The site on this target, a bacterial HTH domain-containing protein, poses a problem of mixed chemistry. Its helices display hydrophobic side chains close to acidic and basic ones, so a binder has to cover the greasy surface without stranding charges away from water or a partner.

Target sequence: MSEKTLKMNLLIKRPNCMTEDKIDIKIAEALKDKNITNIMHRAAKKFRNQLDKDTIYTCQLNALWKAFLNFKPEKNTKFTTYLFNGVFIECLKEIKFRNKSNKCKHKLHDNIAQNNERYLMIDILDEITNDYDKQLLLDKISNMTIQEMADKRNVSRETVRKKLKKLTKNFQPKFL

Starting design, an 80-residue minibinder with two helices: DEFEEALARFARRARRFFRRRLRRRLQELQEELAASGLDGDDADDVLLERFIAILQDLFALLEREQRRFVREFEARQAQQ

The predicted pose of the binder on its target:
Amino acid sequence: MSEKTLKMNLLIKRPNCMTEDKIDIKIAEALKDKNITNIMHRAAKKFRNQLDKDTIYTCQLNALWKAFLNFKPEKNTKFTTYLFNGVFIECLKEIKFRNKSNKCKHKLHDNIAQNNERYLMIDILDEITNDYDKQLLLDKISNMTIQEMADKRNVSRETVRKKLKKLTKNFQPKFL
Amino acid sequence: DEFEEALARFARRARRFFRRRLRRRLQELQEELAASGLDGDDADDVLLERFIAILQDLFALLEREQRRFVREFEARQAQQ
Repeated sequence: MSEKTLKMNLLIKRPNCMTEDKIDIKIAEALKDKNITNIMHRAAKKFRNQLDKDTIYTCQLNALWKAFLNFKPEKNTKFTTYLFNGVFIECLKEIKFRNKSNKCKHKLHDNIAQNNERYLMIDILDEITNDYDKQLLLDKISNMTIQEMADKRNVSRETVRKKLKKLTKNFQPKFL
Repeated sequence: DEFEEALARFARRARRFFRRRLRRRLQELQEELAASGLDGDDADDVLLERFIAILQDLFALLEREQRRFVREFEARQAQQ
């Protein structure tokens, strides 16, 4: 067993300060927080046509429970980001469980692939540029006009055009 | 679980493919602009238009390959 694997096992078994009773209290408080519930709803949005409301709610609760158990604040990841990904994963697992329904099997795989296509594009762009420039590229790749991009950002059309030109000039093959 | 693992492997291959193709397409574009004789402002306009078109082409190709991956995965499952 490698030293890294051993350290990971020790971290997994490290005493958590939070008991199940304290987690239940945290869950009840989180369900009253619009910021948390909005995140959970957005993460489940893509599954509304495949899973019923009660199943989605259960997936959201499971993800929230796991987030309180496993989220490490010392990481540079926000709790809401961790929760978003957790809800998404729980919904995918539930869809796999339901794949015994022949009627939905092809549709299920297509929907999962479409969702991961957006994440793939976002992940690739994250490797290339910062958040602001990423959003500019995403809008332009999606055929948003420069005027629409300017309106969205409350700036002039020329400001957007100049920023796009500067961004493109900063993309050099040597940076890939 | 099996589908998710296969999709993750596809995604890793797709990222490497995208980076390699983007690098090649950008190198070709820069060579074309250098040979064109266009000056700074006109070259910048062409660079922007072509860069966005390259990204659109590559992401469209990845979308098609992902749909092909799904179809092939489902075909293998049906044989089992």

At the start, binder helix 1 runs past target I124 and E127, while helix 2 crosses target K169, I141 and H109. Each mutant is made from the running best and compared with it. All structures and effects here come from a model's assessment of the interface, and none has been confirmed by experiment.

## Mutant 1: one position on each helix

R23G/F51A is predicted to be harmless. Binder R23 in helix 1 had packed against target L176 and hydrogen-bonded to its backbone, whereas glycine only grazes target F175. In helix 2, alanine keeps F51's contact with target T168 but loses F171. The binder shifts and its L55 reaches target F171, which may compensate. The start remains the running best.

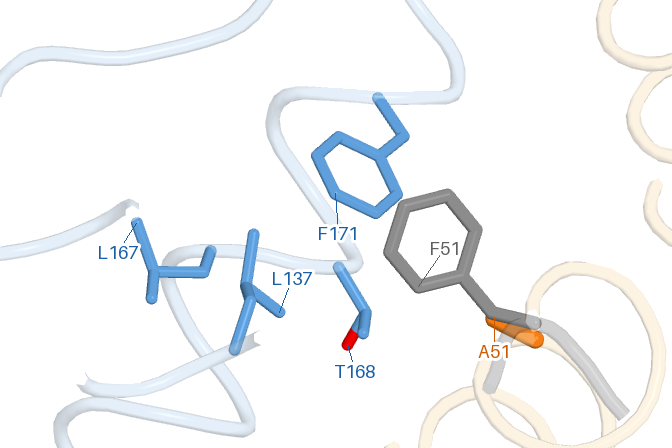
F51A beside target L137, L167, T168 and F171, with the old side chain gray, the new one orange and target residues blue. Dashes in these pictures mark polar contacts in a single prediction; some don't hold up in repeat predictions, and the text doesn't count them.

## Mutant 2: the middle of helix 1

R19N/R23F/Q27M ranks about level with the start and is not kept. Asparagine gives up binder R19's salt bridge to target E127, and the new phenylalanine and methionine hold neither target L176 nor P173. In the shifted pose, binder R12 pairs with target E20 and binder R13 lies against target W65, perhaps offsetting the losses.

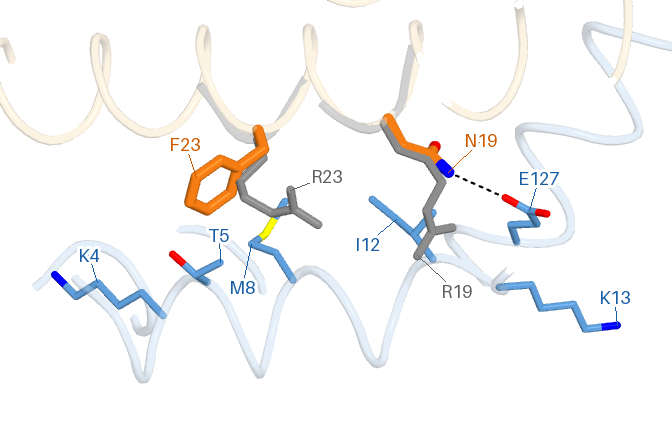
R23F and R19N with target K4, T5, M8, I12, K13 and E127, the old binder overlaid on the new pose.

## Mutant 3: positions 14, 15 and 73

With A14P/R15A/F73V, the modelled interface deteriorates. Binder R15 had laid its long chain against target L120 and I124 while pairing with D123, and alanine can do neither. Valine loses binder F73's contact with target H109. Proline, lacking a backbone NH, may also distort helix 1. Any of these could contribute.

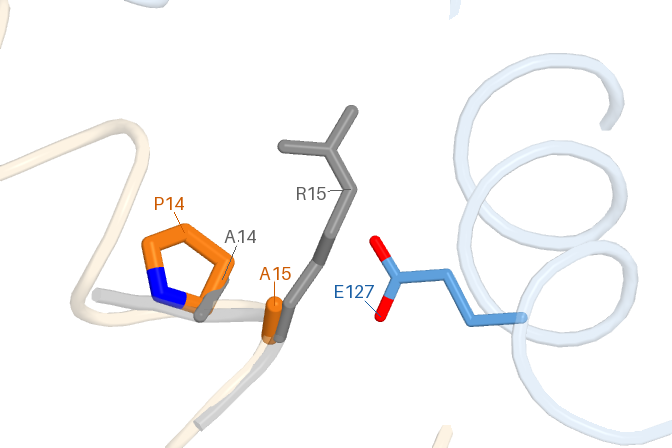
R15A and A14P near target E127, with the old binder superimposed on the new pose.

## Mutant 4: positions 2 and 55

E2Q/L55K is expected to be a much weaker binder. Binder E2 had no lasting contact, but L55 in helix 2 rested on target I141. The mutant cannot be placed reliably, so its contacts are unknown. The likely problem is lysine's charge, which would be costly to bury against hydrophobic side chains.

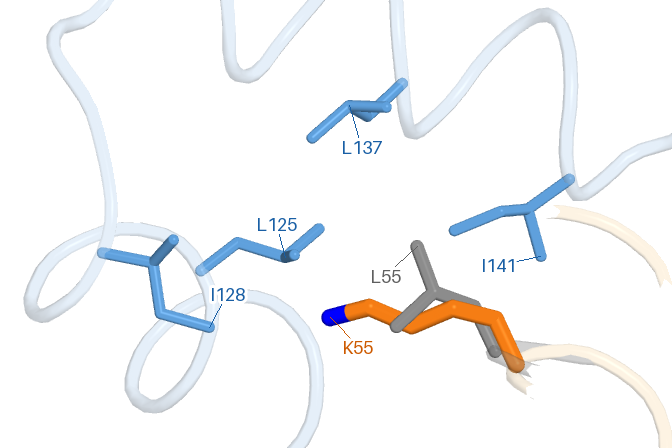
L55K, laid onto the earlier design's pose, among target L125, I128, L137 and I141.

## Mutant 5: early in helix 2

L47F/L48P ranks worse than the start. Phenylalanine retains binder L47's contact with target T168 but not K169, and proline touches target K165 where L48 had covered L164. Less hydrophobic packing and a proline-strained helix are plausible causes, though the two edits cannot be separated.

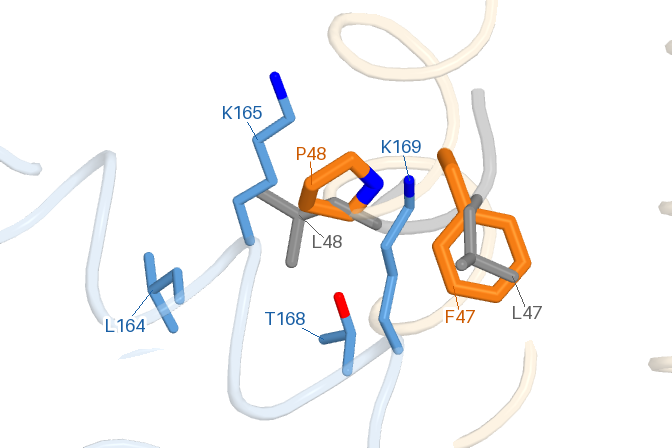
L47F and L48P facing target L164, K165, T168 and K169.

## Mutant 6: the middle of helix 2

Q56H/F59W is predicted to be harmful. Binder Q56 had hydrogen-bonded to target N143 and the backbone of I141, both of which histidine merely brushes. Binder F59 had nestled among target M121, I124, L125 and I141; tryptophan gains L138 but loses I124 and L125. The larger ring may fit less well, and the missing hydrogen bonds may matter too.

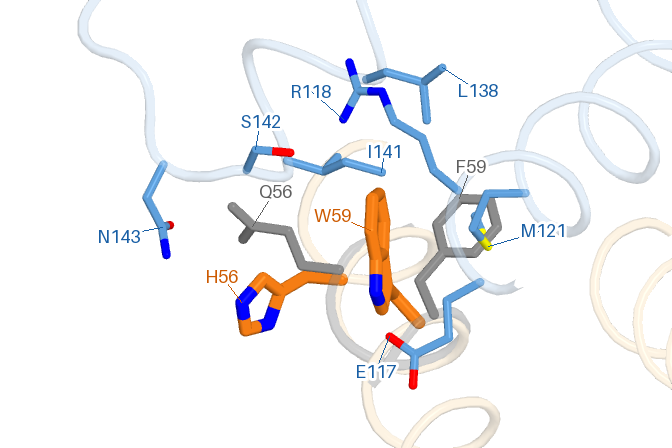
F59W and Q56H with target E117, R118, M121, L138, I141, S142 and N143.

## Mutant 7: positions 27 and 55

Q27N/L55V leaves the ranking essentially unchanged, so the start stays. Both side chains shorten yet keep their partners as the pose adjusts: binder N27 meets target P173, and binder V55 meets target I141. Set beside the lysine mutant, this suggests that hydrophobic character matters more than exact size at position 55.

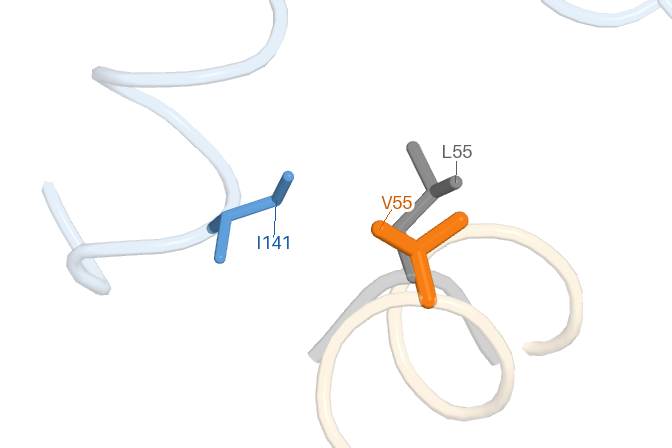
L55V against target I141, with the old binder overlaid on the new pose.

## Mutant 8: positions 1 and 47

With D1S/L47E, the modelled interface improves. Binder L47 had simply leaned on target T168 and K169. Glutamate still packs against T168, but adds a salt bridge to K169 and a hydrogen bond to target Q172, suiting these polar neighbours. Binder D1 had only grazed target K96 and serine holds no contact, so L47E is the likelier cause. Helix 1 also shifts from target L176 toward F175. Both edits enter the running best.

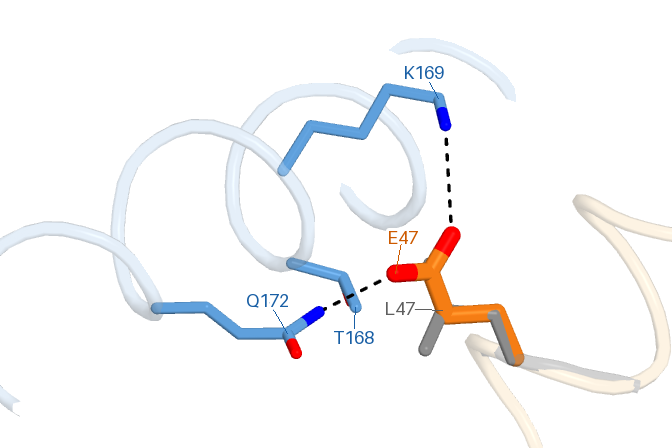
L47E with target T168, K169 and Q172, the old binder superimposed on the new pose.

## Mutant 9: positions 7, 20 and 65

L7Y/R20L/E65D is predicted to be harmless and is not carried forward. Tyrosine keeps binder L7's packing against target N116 and adds a hydrogen bond to its backbone. Binder R20 and E65 had no persistent partners; leucine now reaches target L31 and L61, while aspartate skims target T58. The contacts do not explain why these additions bring no gain.

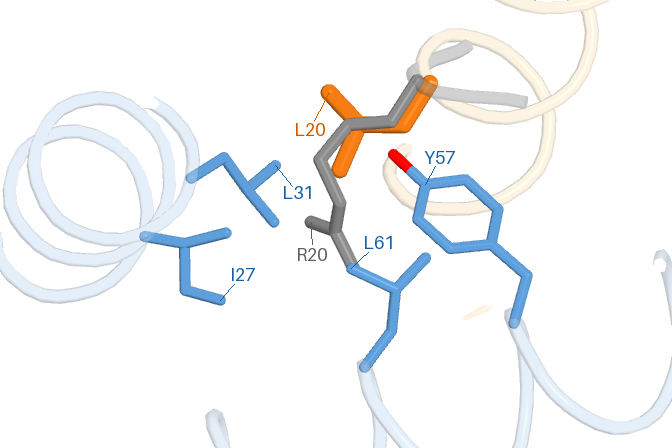
R20L near target I27, L31, Y57 and L61, with the old binder laid onto the new pose.

## Mutant 10: positions 19, 48 and 55

R19N/L48I/L55Q ranks far worse than the running best. Asparagine loses binder R19's hold on target E127 and F175, while isoleucine preserves L48's contacts with target L164 and K165. Glutamine still touches target I141, but presents a polar amide where L55 offered hydrocarbon. Since R19N was tolerated in an earlier combination, suspicion falls on L55Q, although no mutant isolates it.

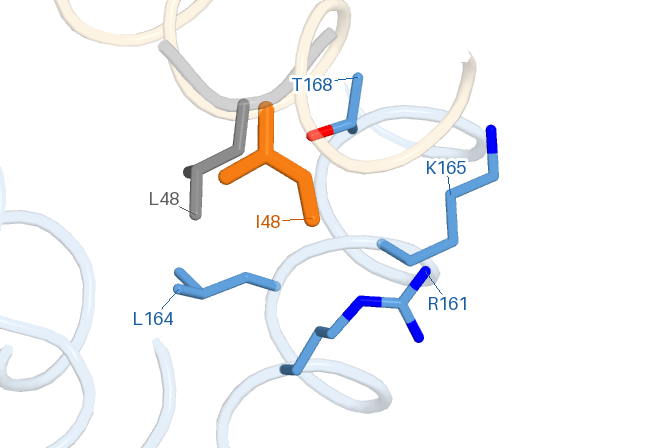
L48I beside target R161, L164, K165 and T168, with the old binder overlaid on the new pose.

## Mutant 11: positions 20 and 61

R20L/L61I makes little difference to the modelled interface, and the running best stands. Neither binder position had a stable contact. Leucine at 20 again finds target L31 and L61, and isoleucine at 61 meets target D54. For a second time, covering this hydrophobic patch comes with no net predicted benefit.

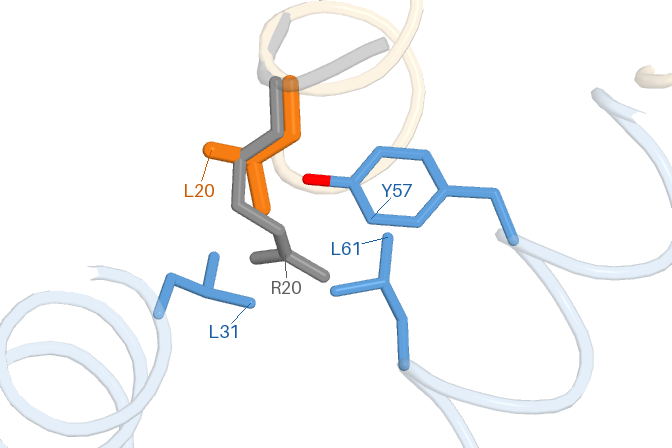
R20L with target L31, Y57 and L61, the old binder superimposed on the new pose.

## Mutant 12: positions 21, 74 and 75

R21A/E74Y/A75E is predicted to be helpful. Binder R21 had no steady partner, whereas alanine sits against target Y57, perhaps letting helix 1 approach more closely. Near the end of helix 2, tyrosine trades E74's hydrogen bond to target H109 for broader packing over H109 and I112. Binder A75 had brushed target F97, and glutamate there makes no lasting contact.

In the shifted pose, binder R12 pairs with target E20, and binder R13 engages target N62 and W65. The credit cannot be divided, and all three edits join the running best.

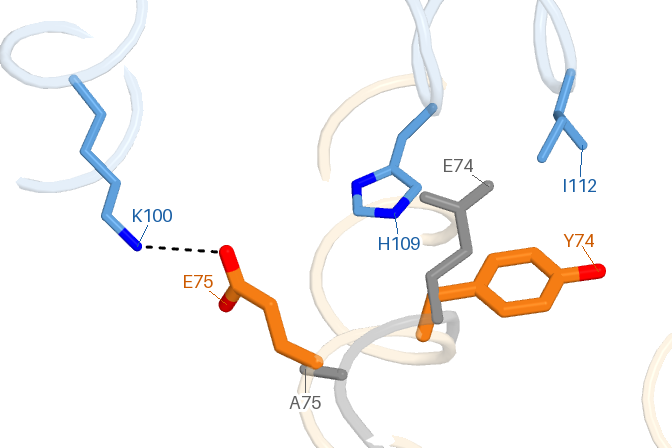
E74Y and A75E near target K100, H109 and I112, with the old binder laid onto the new pose.

## Mutant 13: three phenylalanines

F17L/F18H/F51M ranks about the same as the running best and is set aside. Leucine keeps binder F17's contacts with target L61, N62 and W65. Methionine keeps F51's with target T168 and F171 and adds Q172. Histidine only grazes target I124, which F18 had covered. None of these phenylalanines appears indispensable.

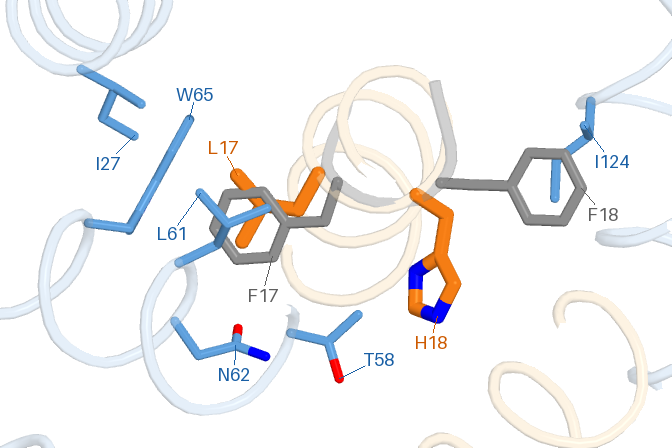
F17L and F18H with target I27, T58, L61, N62, W65 and I124.

## Mutant 14: positions 20 and 61 again

R20F/L61I is expected to be a weaker binder. In the current pose, binder R20 stretches along target I27, A28, L31, Y57 and L61, with a salt bridge and a backbone hydrogen bond to D24. Phenylalanine keeps only I27, A28 and L31. Isoleucine retains binder L61's contact with target D54 but loses T55.

Losing arginine's combination of packing and charge is the likely cost. The tolerated R20L edits were made before that arginine was engaged, so an edit's effect can depend on the pose.

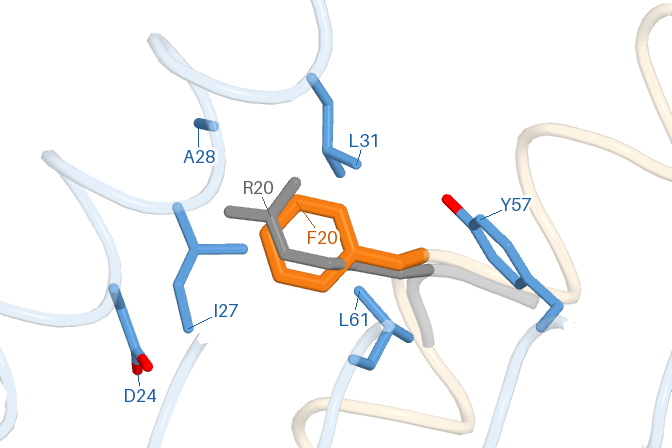
R20F among target D24, I27, A28, L31, Y57 and L61.

## Mutant 15: positions 21, 22 and 61

With A21I/L22Y/L61Y, the modelled interface deteriorates sharply. Isoleucine still meets target Y57, as binder A21 did. Tyrosine at 22 keeps target F175 and adds a backbone hydrogen bond to Q172, while tyrosine at 61 exchanges target D54 and T55 for T58. All three side chains grow, so crowding is plausible. Consistent with that, binder R19 loses its salt bridge to target E127, and binder E47 leaves target T168.

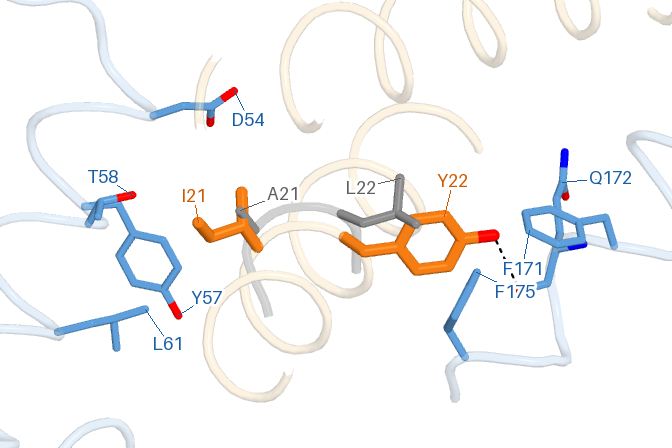
L22Y and A21I with target D54, Y57, T58, L61, F171, Q172 and F175.

## Mutant 16: positions 57 and 71

D57N/R71W is predicted to be harmless and is not kept. Asparagine removes the like-charge pairing of binder D57 with target D54. Tryptophan keeps binder R71's contact with target F97 and spreads onto K100, C104 and H109, but swaps the salt bridge to target D110 for a hydrogen bond. Gains and losses may cancel.

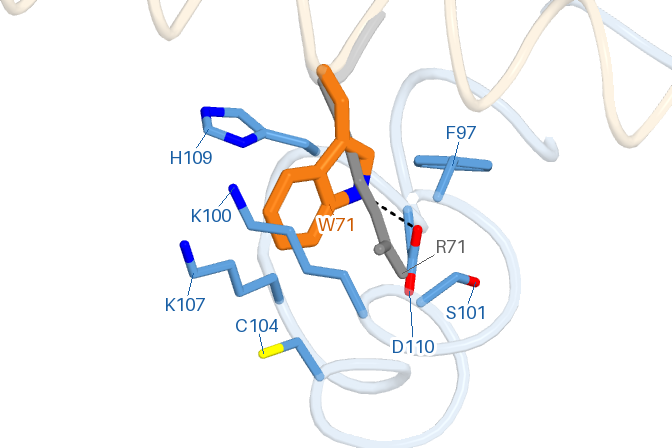
R71W with target F97, K100, S101, C104, K107, H109 and D110.

## What this target wants

The overall best is mutant 12, which carries D1S/R21A/L47E/E74Y/A75E. It ranks far better than the start, and its interface is predicted with confidence.

Final design: SEFEEALARFARRARRFFRRALRRRLQELQEELAASGLDGDDADDVELERFIAILQDLFALLEREQRRFVREFYERQAQQ

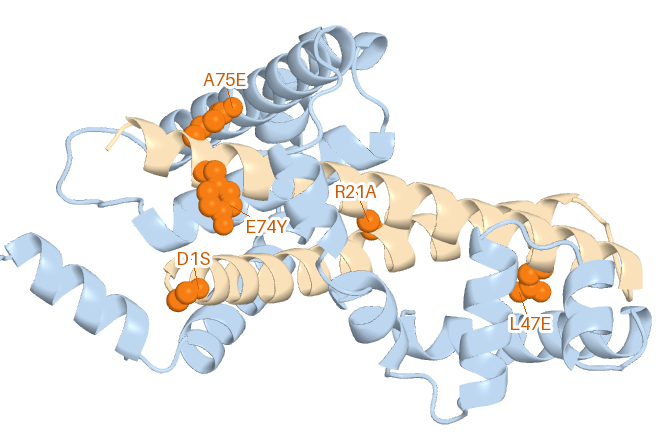
The final complex, with the target pale blue, the binder pale orange and side chains that differ from the start as orange spheres.

The predictions favor a hydrophobic centre on binder helix 2: leucine or valine at 55 against target I141, and phenylalanine at 59 among target M121, I124 and L125. Beside them, binder Q56 supplies hydrogen bonds and L48 covers target L164. Position 51 is more forgiving.

Around that centre, they favor complementary charge. Binder D41, D44, D45 and E47 face the basic patch of target R161, K165 and K169. Binder R15 pairs with target D123, and binder R20 with target D24, both arginines being long enough to pack as well. Alanine at 21 against target Y57 and tyrosine at 74 over target H109 and I112 are favored as part of one combination.

The edits to avoid, each inferred from mutants with several changes, are charged or polar side chains at 55, prolines within the helices, Q56H/F59W, replacing R20 once it is engaged, and enlarging 21, 22 and 61 together. Extra contacts alone do not guarantee stronger predicted binding.